# Nanobody variants against a Hymenobacter S1 motif domain-containing protein

Target sequence: MNGWRIIPNPPFADGLFSEQQTAAWELLKLHLPAGNVLTGKVYIQAEFGVFYDAGLGFPVLINVTEFGNPEGGMLFPDDYPALGSTISGKVWGFDETNRQIRVGRLPDFRVTYRLYTAEEGGRKTPAY

Starting nanobody: QVQLQESGGGLVQAGGSLRLSCAASGYTFSANSNAWYRQAPGKEREFVAAINPGDITRYADSVKGRFTISRDNAKNTVYLQMNSLKPEDTAVYYCAALVRQSGKLNLYWGQGTQVTVSS

This is the structural model for those sequences.
């Protein structure tokens, strides 16, 4: 994980593939239909996106193409949602290989700073 | 406190039927998903059926057409109707619930009920 930015003591350190976690994953996919909005705190930044913890027992991944500036590139890591910040995304799928919940940009969200706090409405906030 | 209590297991001849019940308490039943799993001796626990708050169901391929999951929100109870039972259905059947507690979604289990299908 060279180049990744990670909080101390990240969640999910014990893995995602125990018998209990397998059962939870199967039921979660039925429980959590596409279109649900998941909100949580960023714990990993990588060039391809950020992972956040929404309290569901599995990582949530939002790809940089889902929060990035449509006009141009995002500079890793300073333009990405910050570690520990709150972000939201709309479920569009499940990665079975890695047991990751995939989310996309919320409707009406602008560039990346909107994904970490919708109530602020501004361009600047602790960003992302 | 989340509690799940299974009942309705027993001994039945092949081709017969049983209905399992799971009485739930300690959470908002209608807003959460429930499932049935089973574990035969020497095997890992396997998925049987699940139902979500919208009454969307899923079944393992091995039980489709024979088993039906349902629920009664007024009684906080989930059911498994098992028809055309086979000796291969012999297992301990577990009720499970996926429930949000303290901002986290957790999976809870009942203690299980034995189903034995004789030839």
């Amino acid at each position: 994980m060279n180049g990744w930015r990670i909080i101390p003591n990240p969640p999910f350190a014990d893995g995602l593939f125990s018998e209990q976690q397998t059962a939870a994953w199967e039921l979660l996919k039925l429980h959590l239909p596409a279109g649900n909005v998941l909100t949580g705190k960023v714990y990993i930044q990588a060039e391809f996106g950020v992972f956040y913890d929404a309290g569901l027992g599995f990582p949530v991944l939002i790809n940089v193409t889902e929060f990035g500036n449509p006009e141009g590139g995002m500079l890793f890591p300073d333009d990405y949602p910050a570690l520990g910040s709150t972000i939201s995304g709309k479920v569009w799928g499940f990665d079975e290989t890695n047991r990751q919940i995939r989310v996309g940009r919320l409707p009406d969200f602008r560039v990346t700073y909107r994904l970490y706090t919708a109530e602020e409405g501004g361009r600047k906030t602790p960003a992302y | 406190q989340v509690q799940l209590q299974e009942s309705g297991g027993g001994l039945v001849q092949a081709g017969g039927s049983l209905r399992l019940s799971c009485a739930a308490s300690g959470y908002t039943f209608s807003a959460n998903s429930n499932a049935w799993y089973r574990q035969a001796p020497g095997k890992e626990r396997e998925f049987v059926a699940a139902i979500n708050p919208g009454d969307i169901t899923r079944y393992a391929d091995s039980v489709k057409g024979r088993f039906t999951i349902s629920r009664d929100n007024a009684k906080n109870t989930v059911y498994l109707q098992m028809n055309s039972l086979k000796p291969e259905d012999t297992a301990v059947y577990y009720c499970a619930a996926l429930v949000r507690q303290s901002g986290k979604l957790n999976l809870y289990w009942g203690q299980g009920t034995q189903v034995t299908v004789s030839s």

The site on this S1 motif domain-containing protein is a mostly helical stretch from Glu19 to His31, plus a loop at Ala54 to Leu56. Target Ala23, Ala24, Leu27, Leu28 and Leu30 offer a hydrophobic surface, while Gln20 and His31 offer hydrogen bonds. Numbering is sequential along each chain, not by an antibody scheme.

Every structure and outcome here is computed rather than measured in a laboratory. Each variant is compared with its parent sequence, the best design up to that point.

## Around target Leu27 and Leu30

What happens to binding if we go with Ala35Ser?

Prediction: It gets much weaker. Binder Ala35 in CDR1 rests against target Leu27, whereas the serine variant has no reliable docked arrangement. A hydroxyl probably suits this hydrophobic contact poorly.

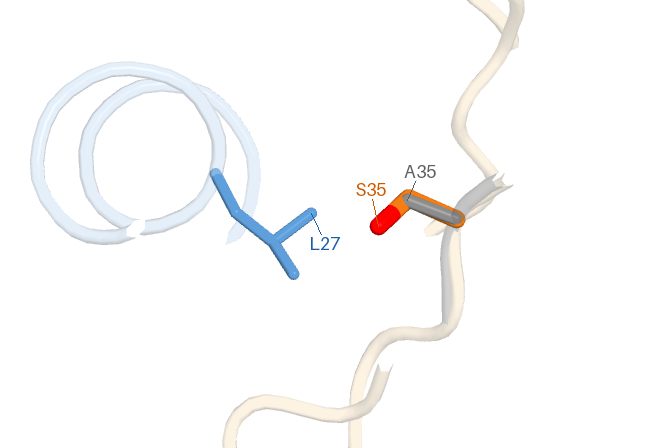
Ala35Ser overlaid on the parent pose, with the old side chain gray, the new one orange and target Leu27 blue. Here and below, any dashes link polar atoms that lie close in one sampled model; the description keeps to bonds found in a majority of the models.

Is the Ile51Pro variant a stronger binder than the parent sequence, or a weaker one?

Prediction: A far weaker one. Binder Ile51 in CDR2 only grazes target Leu30, yet proline leaves the complex uncertain. So slight a contact cannot explain the loss, and isoleucine may instead support the nanobody's fold.

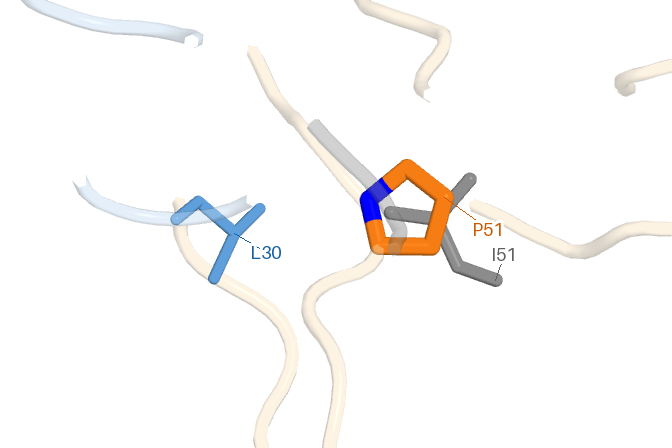
Ile51Pro overlaid on the parent pose, beside target Leu30.

Does Leu98Trp make the nanobody less effective at binding?

Prediction: Yes, much less effective. Binder Leu98 in CDR3 nestles among target Leu27, Leu28 and His31. No convincing fit emerges with tryptophan, whose rigid double ring is probably too large for the space.

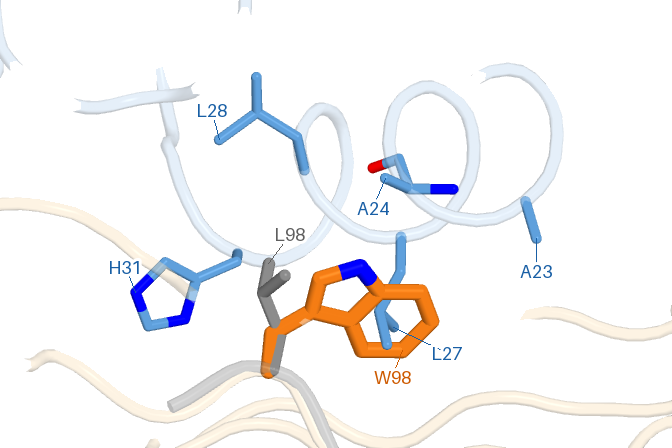
Leu98Trp overlaid on the parent pose, with target Ala23, Ala24, Leu27, Leu28 and His31.

How would you characterise the effect of Ile51Asn?

Prediction: Strongly unfavourable. Binder Ile51 has only its glancing contact with target Leu30 to lose, but asparagine also makes the docking unreliable. Together with the proline result, this suggests a structural need for isoleucine's hydrophobic bulk.

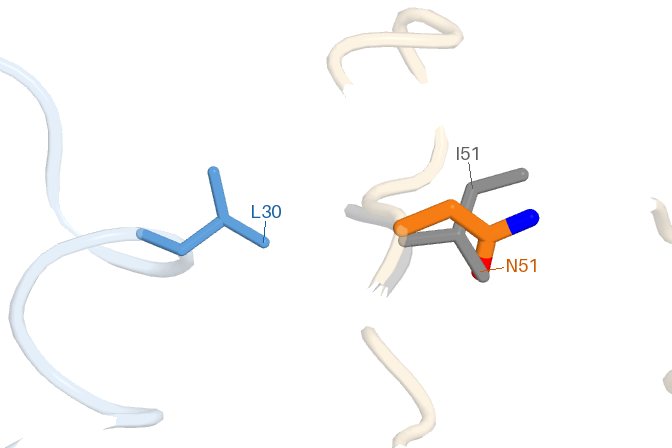
Ile51Asn overlaid on the parent pose, beside target Leu30.

Is Ala50Val better, worse or the same for binding?

Prediction: Far worse. Binder Ala50 in CDR2 lightly brushes target Leu27 and Leu30, and the valine variant cannot be placed with confidence. Its extra carbons may crowd the interface.

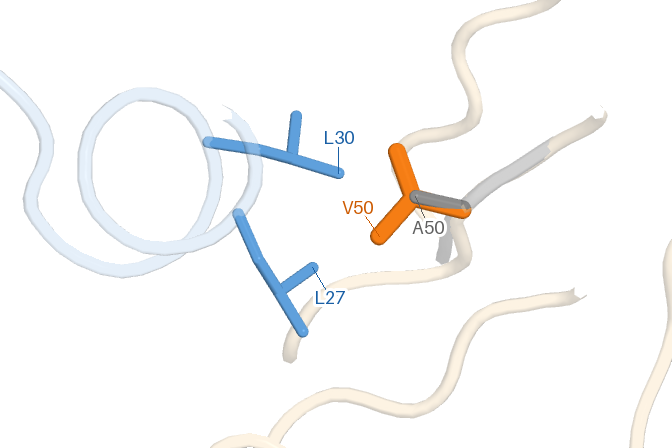
Ala50Val overlaid on the parent pose, with target Leu27 and Leu30.

What happens to binding with Ala50Leu?

Prediction: It weakens sharply. Alanine's light contacts with target Leu27 and Leu30 again give way to an uncertain complex. Both larger hydrophobic residues fare badly, so space appears limited at binder position 50.

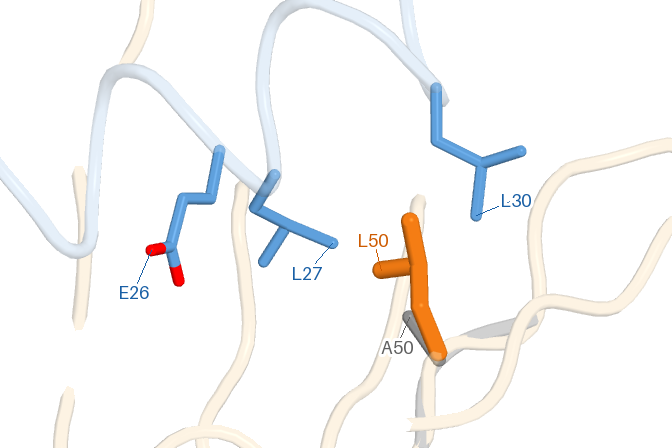
Ala50Leu overlaid on the parent pose, with target Glu26, Leu27 and Leu30.

## Along the target from Gln20 to His31

Does Leu107Met give a stronger binder or a weaker one?

Prediction: A much weaker one. Binder Leu107 in CDR3 lies against target Gln20, Ala23 and Ala24, and its backbone hydrogen-bonds to Gln20. Methionine yields no dependable pose, perhaps because its flexible, unbranched chain covers this patch less snugly.

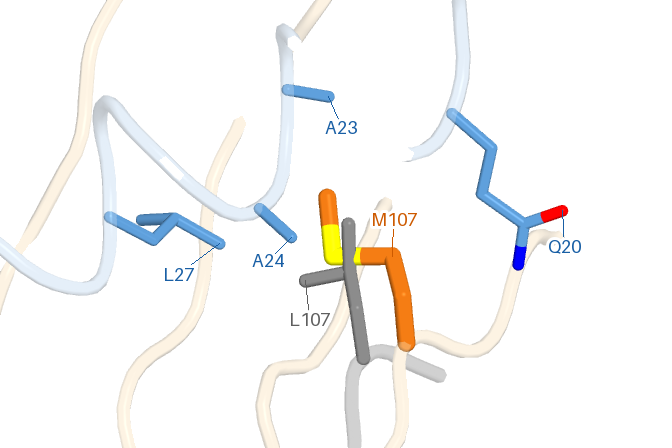
Leu107Met with target Gln20, Ala23, Ala24 and Leu27.

Does Ser33Gly render the binder less effective?

Prediction: Yes, by a wide margin. Binder Ser33 in CDR1 touches target Leu27 and His31 and hydrogen-bonds to the histidine. Glycine has no side chain to offer, which may be why its complex is poorly defined.

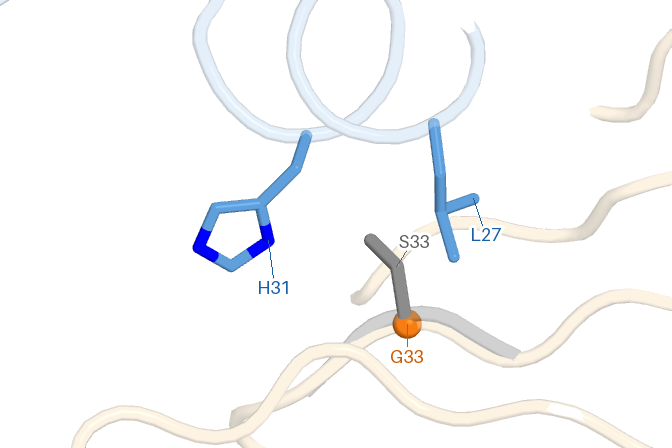
Ser33Gly overlaid on the parent pose, with target Leu27 and His31.

What is the effect of Ala35Phe on binding?

Prediction: Binding suffers greatly. Binder Ala35 sits against target Leu27, but phenylalanine gives no credible fit. The ring is probably too bulky, and with the serine result this suggests a position that must be both small and nonpolar.

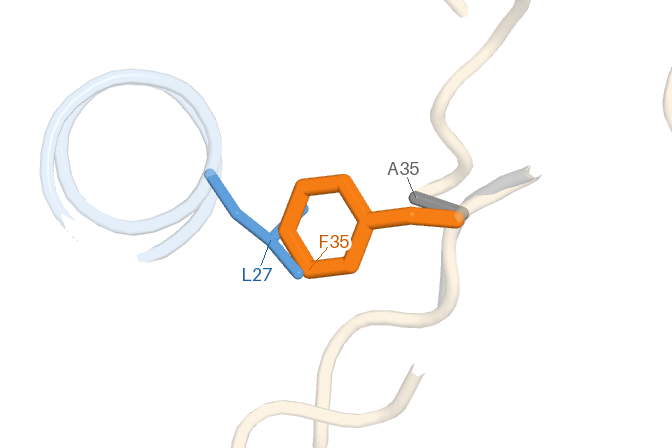
Ala35Phe overlaid on the parent pose, beside target Leu27.

## The target loop and Leu30

Is Leu105Ile better than, worse than or the same as the parent sequence?

Prediction: Much worse. Binder Leu105 in CDR3 contacts target Leu56 and shares a backbone-to-backbone hydrogen bond with target Gly55. Isoleucine leaves the docking in doubt, possibly because branching next to the backbone disturbs that pairing.

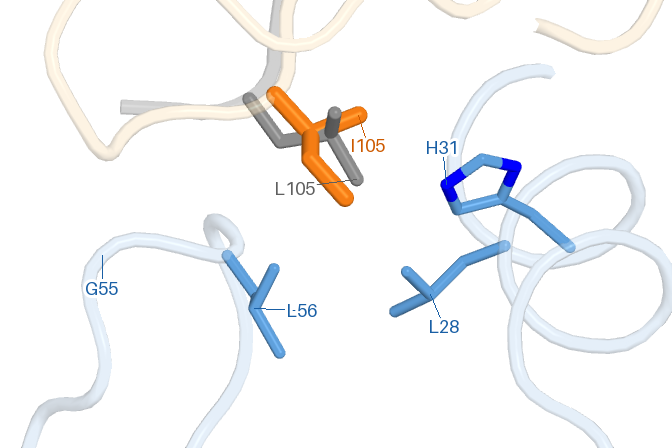
Leu105Ile with target Leu28, His31, Gly55 and Leu56.

What happens if we go with Ile56Phe?

Prediction: Binding gets far weaker. Binder Ile56 in CDR2 leans on target Leu30, while the phenylalanine variant has no well-supported placement. A broad, flat ring may fit here less well than an aliphatic chain.

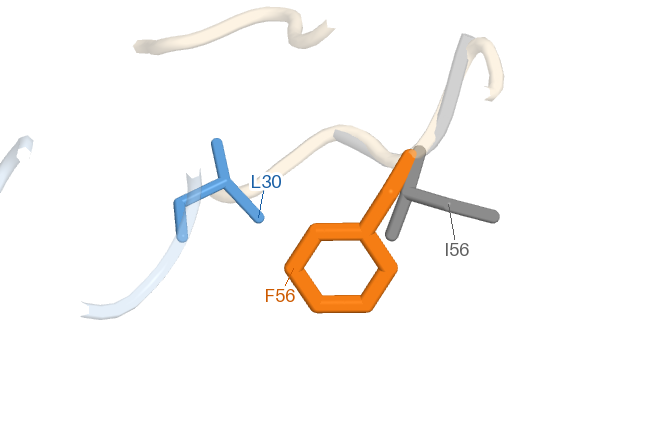
Ile56Phe overlaid on the parent pose, beside target Leu30.

Which better describes the Leu105Thr variant, stronger or weaker?

Prediction: Far weaker. The parent's contacts with target Gly55 and Leu56 give way to an unreliable pose. Threonine branches next to the backbone, like isoleucine, and is also shorter and more polar, so it probably suits target Leu56 poorly.

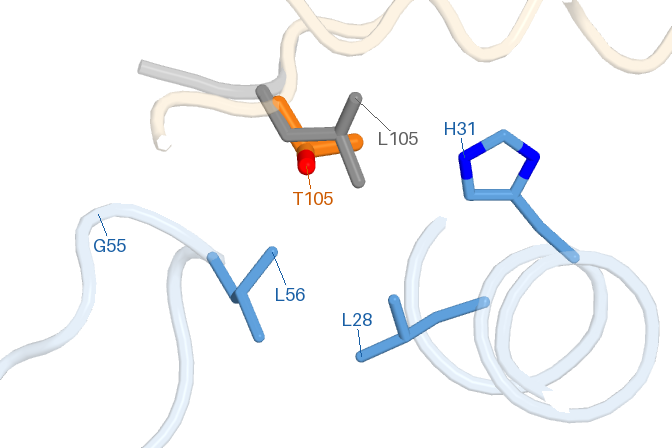
Leu105Thr overlaid on the parent pose, with target Leu28, His31, Gly55 and Leu56.

## Around target Leu30 and His31

Does Asn32Gly make the binder less effective?

Prediction: No, far more effective. Binder position 32 in CDR1 only skims target His31 before and after, so its own contacts do not explain the gain. Elsewhere, binder Leu105 now meets His31. Glycine's backbone freedom may let the loops settle more closely around the histidine. This variant replaces the starting nanobody as the parent sequence.

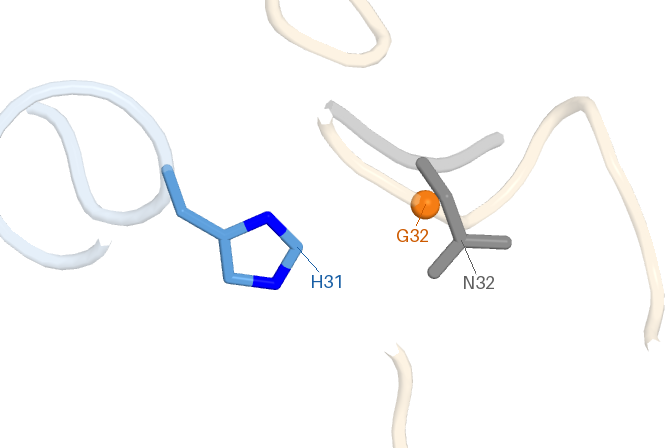
Asn32Gly beside target His31.

Is Ile56Leu better, worse or the same for binding?

Prediction: About the same. Either side chain at binder position 56 rests on target Leu30, suggesting that this contact tolerates aliphatic residues of similar size. The parent sequence keeps isoleucine.

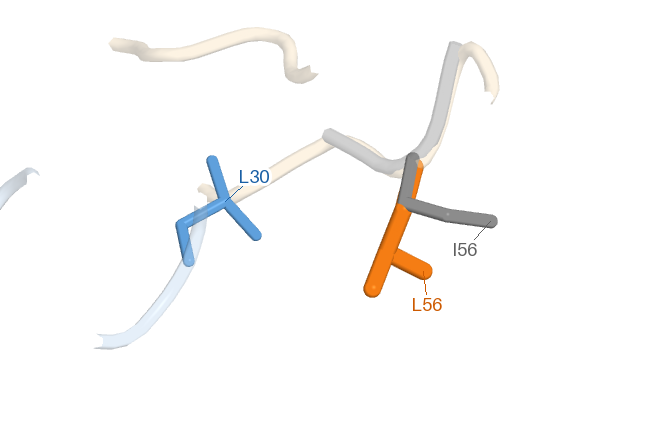
Ile56Leu beside target Leu30.

What happens to binding with Ser33Thr?

Prediction: It improves. Binder Thr33 retains the hydrogen bond and packing with target His31. It gives up serine's contact with target Leu27, which binder framework residues Tyr37 and Phe47 now touch. Keeping the hydroxyl while adding a methyl group may shift the packing favourably. The replacement is carried forward.

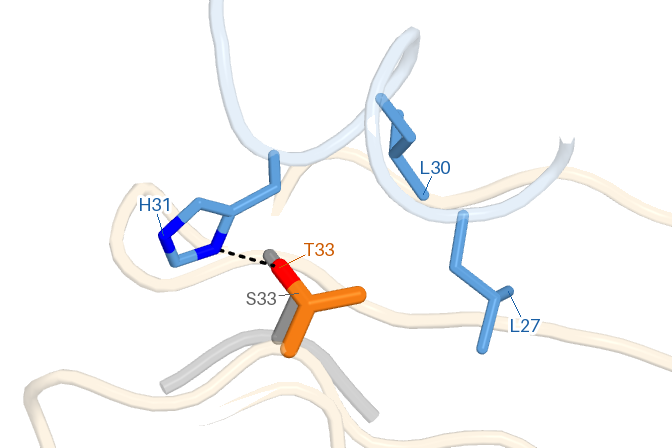
Ser33Thr with target Leu27, Leu30 and His31.

## The whole interface

The best design in the series is Asn32Gly/Ser33Thr. It has a confidently modelled interface and is predicted to bind far better than the starting nanobody.

Its sequence: QVQLQESGGGLVQAGGSLRLSCAASGYTFSAGTNAWYRQAPGKEREFVAAINPGDITRYADSVKGRFTISRDNAKNTVYLQMNSLKPEDTAVYYCAALVRQSGKLNLYWGQGTQVTVSS

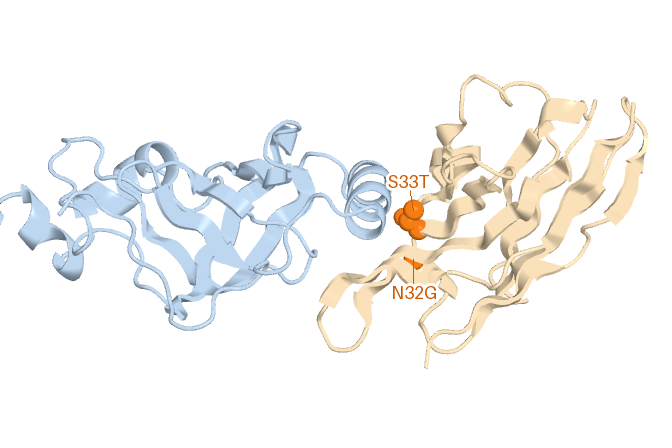
The whole final complex, with the target pale blue, the binder pale orange and the Asn32Gly/Ser33Thr replacements as orange spheres.

The predictions favour closely fitted hydrophobic contacts supported by hydrogen bonds. In CDR3, that means leucines at binder positions 98, 105 and 107, covering the target's helical surface and reaching its loop. In CDR1, they favour glycine at 32, threonine at 33 to hydrogen-bond with target His31, and alanine at 35 against target Leu27. In CDR2, they favour alanine at 50, isoleucine at 51, and isoleucine or leucine at 56 against target Leu30.

Other modelled contacts come from positions that are never varied. Binder Tyr37 and Trp109 hydrogen-bond to target Glu26 and Gln20 respectively, and binder Asn52 and Arg58 engage target Leu30.

The predictions argue against extra bulk at binder positions 35, 50 and 98, polarity at 35, and losing the hydroxyl-bearing side chain at 33. They also disfavour proline or asparagine at 51, phenylalanine at 56, branching next to the backbone at 105, and methionine at 107.